# A nanobody against a copper-binding protein

Target, a copper-binding protein: MTPDNAFEPATVTIGVGERVGWINDSEWGHTVTAYEDGIPDEAAFFTTGEYDTERAARDAWPDGDLEVGETYEHTFEVAGEYDYFCVPHEDEMVGTVIVKDE

Starting nanobody, numbered sequentially along the chain: EVQLVESGGGLVQPGGSLRLSCAASGFTISDALMSWVRQAPGKGLEWIGRINPSGTPRYNPSLKSLVTISRDNSKNTLYLQMNSLRAEDTATYYCARIPYEESRGGFYFFFFWGQGTTVTVSS

Here is the predicted structure of the unmutated complex.
């Protein structure tokens, strides 16, 4: 059995506009994919692979992953809570970014 | 108040070498998982490698022959040694802190807190 897949940490708190991202230093490809209904109404959808919708990102798997040694950067410009997941590992690999206005 | 200050960038000829520094304040560098990333003009971020709290480095396989990550705990400073530099190594280089000391999953969230230091490799 493979080890558990996880975003580390599963929940982070950042300020609006902070420059942040994810680094894949694991053994497998993963996605960072927003739940469209799990982000602020004004916020842009985000996913690795540059798809415009959650459905497109889900349908694209195994394309659109962040490969081993790659990074994904995103700037969160709208305060609120952002739930996201890894497409192939959704049952166990979910995370939350809390973006504070200040 | 965490701060990371990158320095040591500049203009270098192909085949040259350069050592970049990342001075940390507000936390103890040997308690953290520290990473170097870079961004070439018009390109996305590329992970270079990281050093864990015990001092063991890991590198992006495409870069491992060119780079060495080290640190000096007494100066709370991270280093990136780059050798045999090529034009494609022209980029802004950033150090980053990963909030967990040990990770078994390897898929990390990270923060940039510095402005980076620019390396230009030009013949």

Every structure and outcome here is a computed view of the interface, not a laboratory measurement.

## CDR3 against the target's loop and strands

Does the model predict gain, loss or no change from Y100H with F110E? A large loss. In the starting binder, Y100 rests against target E8, while F110 lies across target G21, W22 and I23 and makes a backbone hydrogen bond to G21. The variant cannot be placed reliably on the target, and the two mutations' effects cannot be separated. The starting design remains the template, the best so far and the base for the next round.

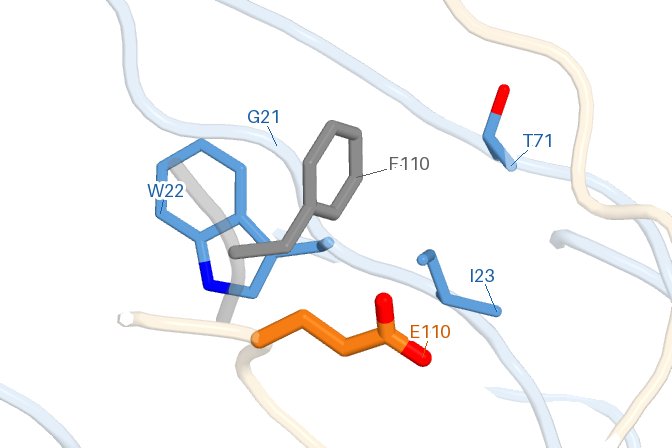
F110E beside target G21, W22, I23 and T71, with the old side chain gray, the new one orange and target residues blue. The close-ups each come from a single predicted structure, whose polar contacts are dashed; the discussion ignores those that don't recur across predictions.

Would Y100S alone likely compromise the binder's hold on the target? Unlikely; the predicted hold tightens greatly. Serine keeps the tyrosine's contact with target E8 and adds a hydrogen bond to it, suggesting that a smaller side chain fits better beside this loop. Binder F110, F111 and F112 also gain contacts with target T71, E18 and V20, respectively, although some polar links to target R19 and D25 disappear. Y100S enters the template.

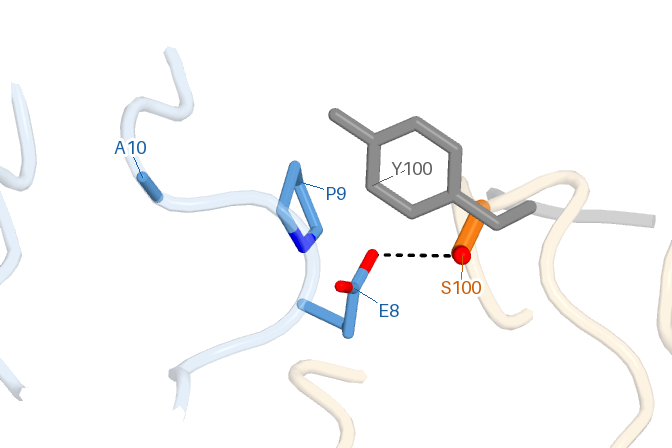
Y100S beside target E8, P9 and A10.

Would dropping R104N with F109A from the panel mean missing a better binder? No, predicted binding declines sharply. Binder R104 only grazes target T2 and D4, and asparagine finds no lasting partner. At 109, alanine keeps the backbone hydrogen bond to target E8 and the contact with W22, but no longer reaches V12, I14 or V20. Uncovering that hydrophobic patch is the likelier cause, though the pairing leaves this unproven.

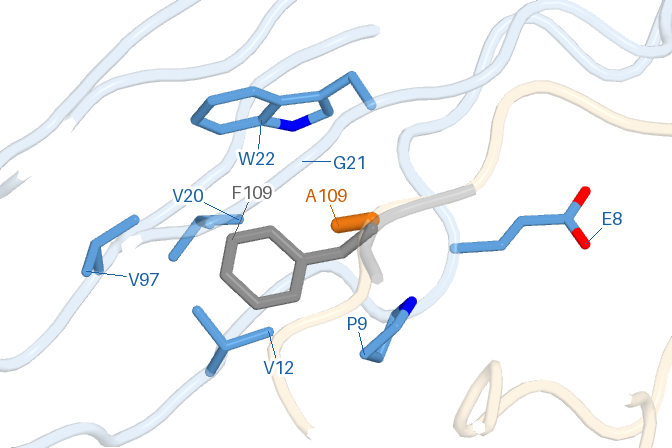
F109A with target E8, V12, V20 and W22 among its neighbors.

## The aromatic stretch of CDR3

With F107Y and F110K, is the binder predicted to become less sticky toward the target? Yes, far less sticky. In the template, F107 nestles among target F7, W22, N24, H30, V32, L66 and M93, and F110 covers target G21 to I23 plus T71. The mutations bring a hydroxyl and a charge to these two sites, and either could be costly. The model settles on no dependable arrangement, so the new contacts are unknown.

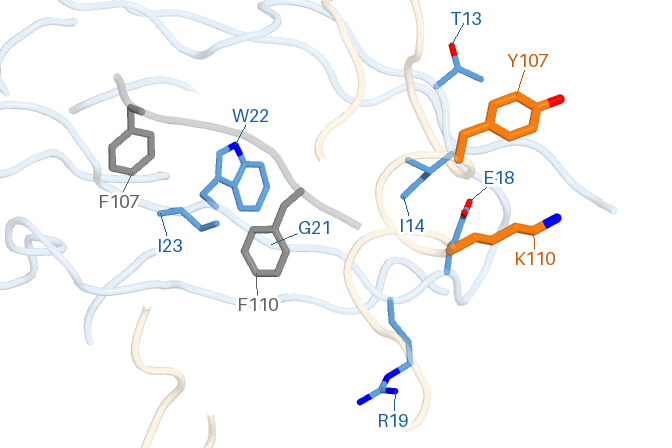
F107Y and F110K laid onto the template's pose, with target I14, E18, R19, G21, W22 and I23.

Is gain, loss or no change expected from F111R? A large loss. Binder F111 lies against target I14, E18 and V20. Arginine forms a salt bridge with E18 but gives up both hydrophobic partners, and nearby binder W113 loses its own contacts with target E18. The charge pairing apparently cannot repay the lost packing, even with added hydrogen bonds elsewhere. The template keeps F111.

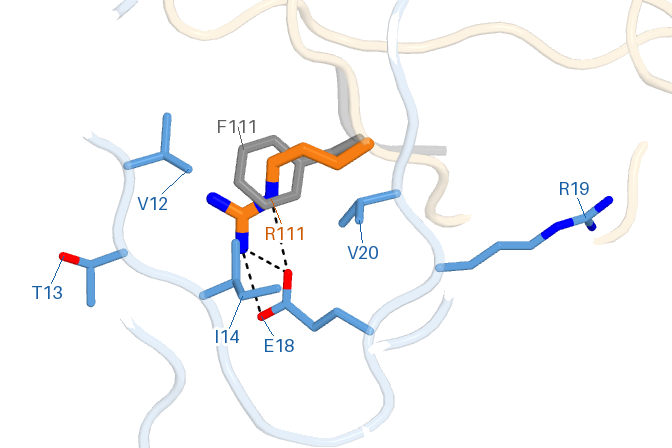
F111R among target V12, I14, E18 and V20.

Would F110K by itself likely compromise the hold? Yes, the predicted hold weakens severely. The template's F110 pairs its backbone with target G21 and spreads over G21, W22, I23 and T71, whereas the lysine variant has no trustworthy placement. Because this mutation stands alone, the loss belongs to position 110. A flexible, charged side chain is probably a poor substitute for a flat ring on this strand surface.

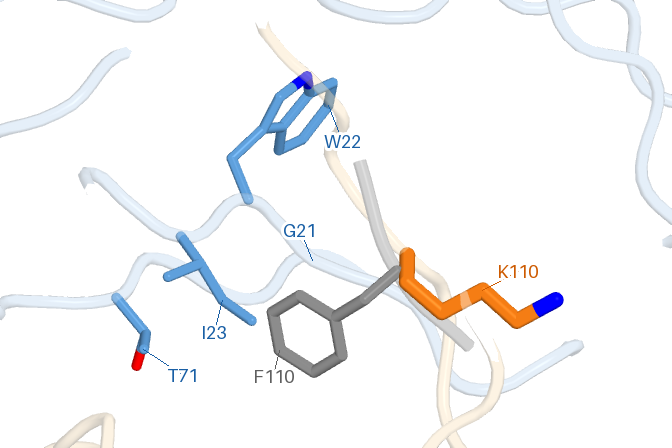
F110K laid onto the template's pose, near target G21, W22, I23 and T71.

If F107Y with F112W is left off the panel, is a better binder missed? No, modelled binding falls steeply. Binder F107 normally fills the pocket around target W22, while F112 contacts target R19, V20 and E73 and bonds to the R19 backbone. Both replacements stay aromatic but add bulk and a polar group. Crowding is plausible, but the variant's position is too uncertain to show it at either site.

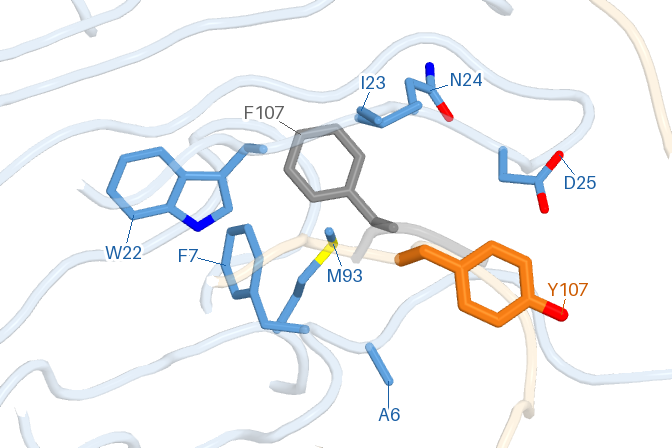
F107Y with target F7, W22, N24 and M93 among the surrounding residues.

Do F109Y and F110K together make the binder less sticky in the prediction? Yes, much less. In the template, F109 touches target V12, I14, V20 and W22, and F110 lies along target G21 to I23. No reliable complex emerges for the variant. Since F110K causes a large loss unaided, this round says little about tyrosine at 109. The template still carries only Y100S.

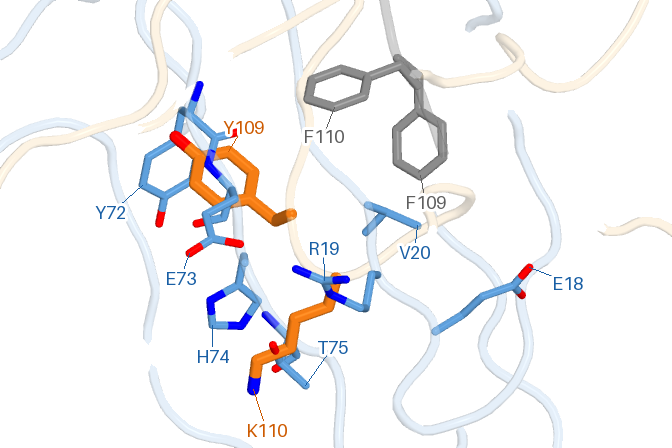
F109Y and F110K laid onto the template's pose, with target E18 to V20 and Y72 to T75.

## CDR1, CDR2 and the ends of CDR3

Gain, loss or no change in predicted binding from I29F? Gain. Neither isoleucine nor phenylalanine at this CDR1 position makes sustained contact with the target. Elsewhere, binder E102 comes up against target E8 despite their like charges, and binder F110 loses touch with target T71. These contacts do not explain the improvement. I29F joins Y100S in the template.

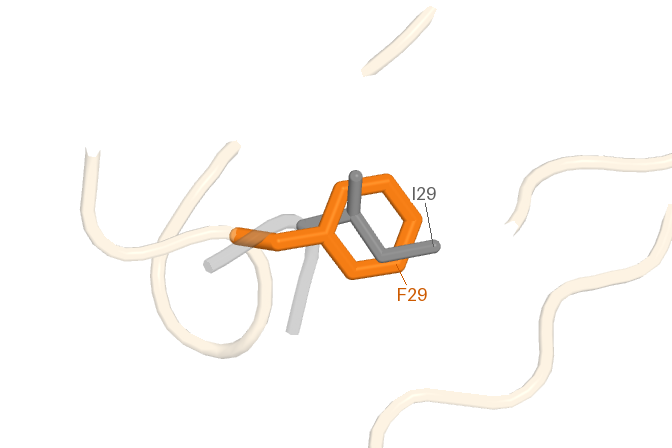
I29F, with no target residue close enough to be drawn.

Are R50N and F111W likely to compromise the hold? Unlikely; the computed hold stays about the same. In CDR2, binder R50 has a salt bridge to target D25, which asparagine replaces with a hydrogen bond. Tryptophan at 111 keeps the phenylalanine's contacts with target V12, I14, E18 and V20 and adds a hydrogen bond to E18. Both mutations may be neutral, or their effects may cancel. Neither is carried forward.

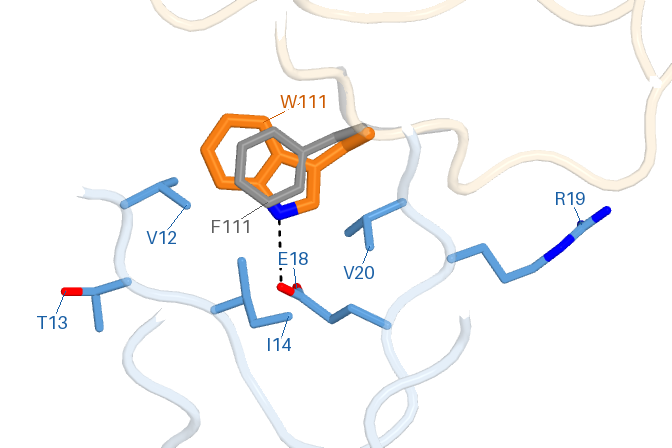
F111W beside target V12, I14, E18 and V20.

Would discarding S100V with F112Y mean missing a better binder? Yes, keep it; it is predicted to bind better. Valine gives up the serine's hydrogen bond to target E8 but touches both E8 and P9. The backbones of binder R104, G105 and G106 now hydrogen-bond to target E8, and binder E102 no longer crowds that like charge.

Tyrosine at 112 preserves the backbone bond to target R19 and the contacts with R19 and V20. The changes cluster around target E8, suggesting a better-seated loop, but neither mutation can take sole credit. Both enter the template.

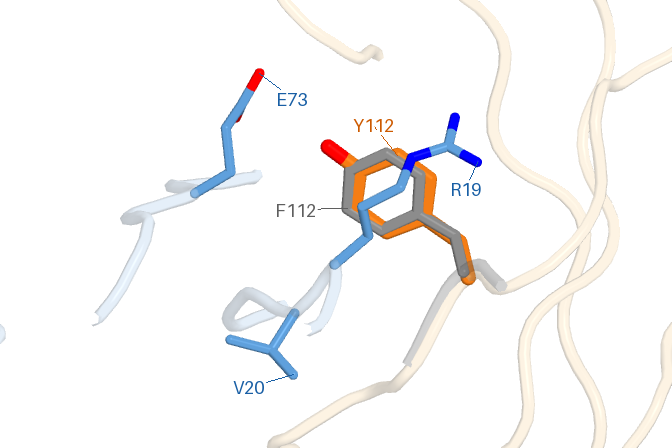
F112Y next to target R19, V20 and E73.

## CDR3 and the target's hydrophobic surfaces

With F107Q and F110I, is the binder expected to become less sticky? Yes, by a wide margin. Binder F107 sits deep among target F7, W22, V32, L66 and M93, whereas glutamine only brushes target A6, E8 and I23 to D25. Isoleucine at 110 merely skims target V20 to W22, without the phenylalanine's backbone bond to G21. The bonds from binder residues 104 to 106 to target E8 also vanish, suggesting that the whole loop loosens without these two rings.

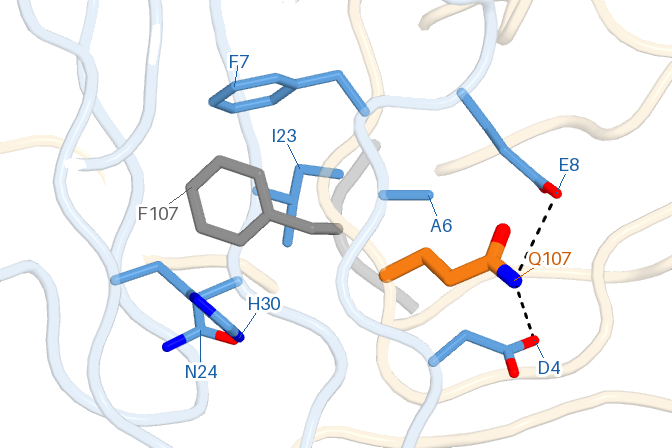
F107Q near target A6, F7, E8, I23 and N24.

Do F107G and F109Y bring a predicted gain, loss or no change? A heavy loss. In the template, both phenylalanines touch target W22 and make backbone hydrogen bonds to target E8. Glycine removes the pocket-filling side chain at 107, and tyrosine adds a hydroxyl where 109 meets target V12, I14 and V20. Either could unseat the loop, but the model gives no credible placement to tell them apart.

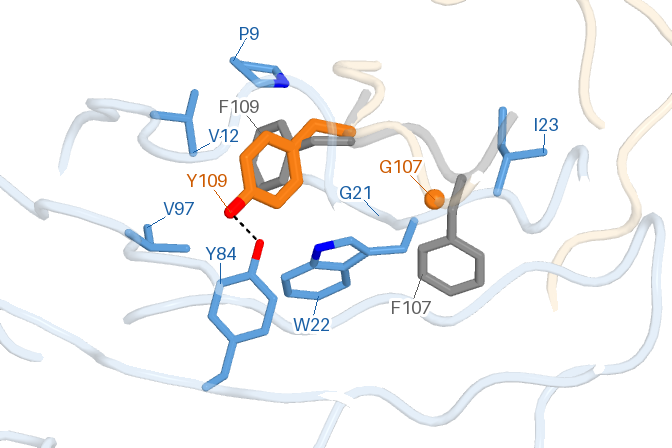
F107G and F109Y with target P9, V12, W22, Y84 and V97.

On the current template, would F109Y with F110K likely compromise the hold? Yes, the predicted hold is far weaker, as it is when this pair is made on the earlier template. Binder F109 and F110 still cover the target's V12 to W22 patch and G21 to I23 strand, respectively, and the variant again has no well-defined bound position. The mutations adopted at 29, 100 and 112 do not rescue it.

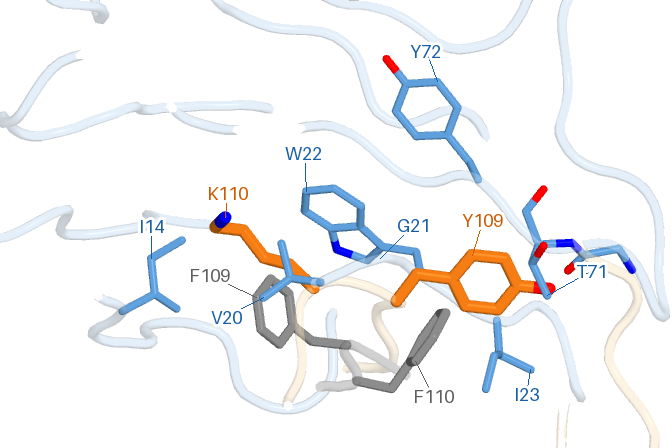
F109Y and F110K laid onto the template's pose, with target I14, V20 to I23 and E70 to Y72.

Does F111Y make the binder less sticky in the model? No, about equally sticky. Tyrosine retains the phenylalanine's contacts with target I14, E18 and V20, losing the one with V12. Set beside the tryptophan and arginine variants, this suggests that the site accepts a polar group as long as an aromatic ring still covers its hydrophobic residues. F111 stays in the template.

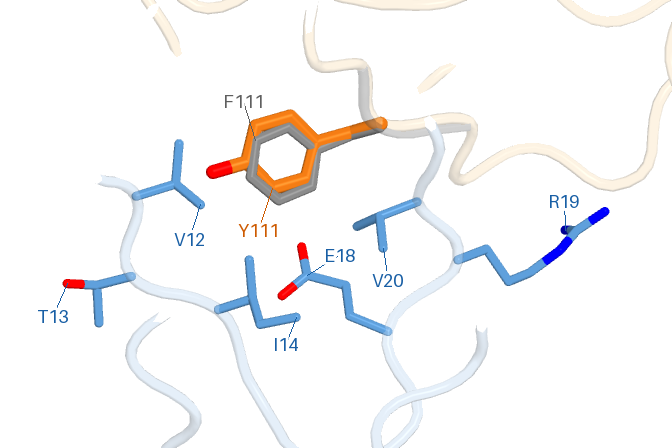
F111Y against target V12, I14, E18 and V20.

Would setting aside P99E with F109Y cost the panel a better binder? No, predicted binding drops sharply. Binder P99 rests on target P9, and F109 on target V12, I14, V20 and W22. Glutamate might be repelled by nearby target E8, or the tyrosine hydroxyl might be hard to bury. Both ideas remain inferences, since the variant cannot be positioned with any certainty. The template is unchanged.

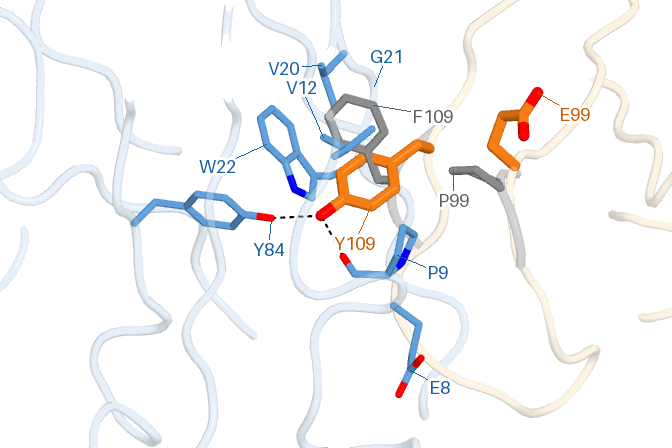
P99E and F109Y with target E8, P9, V12, V20 and W22.

## The whole interface

The best design overall carries I29F, Y100V and F112Y relative to the start. It is predicted to bind far better than the starting nanobody, and its interface is modelled with confidence.

Final nanobody: EVQLVESGGGLVQPGGSLRLSCAASGFTFSDALMSWVRQAPGKGLEWIGRINPSGTPRYNPSLKSLVTISRDNSKNTLYLQMNSLRAEDTATYYCARIPVEESRGGFYFFFYWGQGTTVTVSS

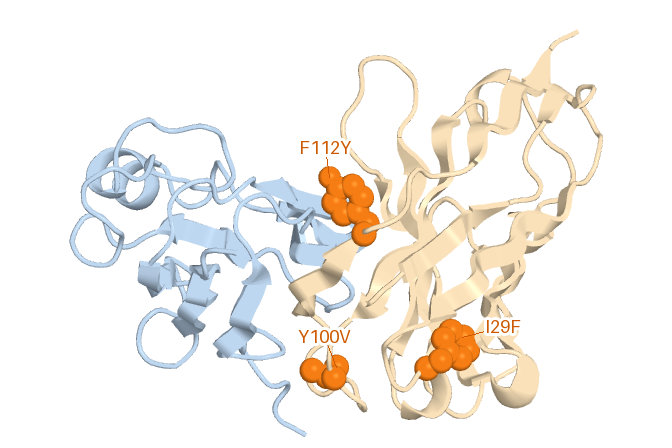
The final complex, with the target pale blue, the binder pale orange and the side chains that differ from the start as orange spheres.

The predictions favor a binder whose CDR3 residues 107 to 112 make backbone hydrogen bonds with target E8, R19, G21 and I23 while laying aromatic rings over the neighboring surface. Binder F107 fills the pocket lined by target F7, W22, V32, L66 and M93. Binder F109 covers target V12, I14, V20 and W22, and binder F110 lies along target G21 to I23. Phenylalanine is the favored choice at all three, although only position 110 is tested alone.

Binder position 111 appears to need a ring but accepts tyrosine and, alongside R50N, tryptophan. At 100, the predictions favor a small side chain beside target E8 and P9: serine, or valine together with tyrosine at 112. Phenylalanine at 29 helps without steady target contact. Around this core, binder R50 and R58 form salt bridges with target D25, and framework residues L45, W47, N60 and W113 add further contacts.

The predictions argue against lysine at 110 and arginine at 111, and they disfavor every tested combination that shrinks or adds polarity to binder F107, F109 or F110, even by a single hydroxyl.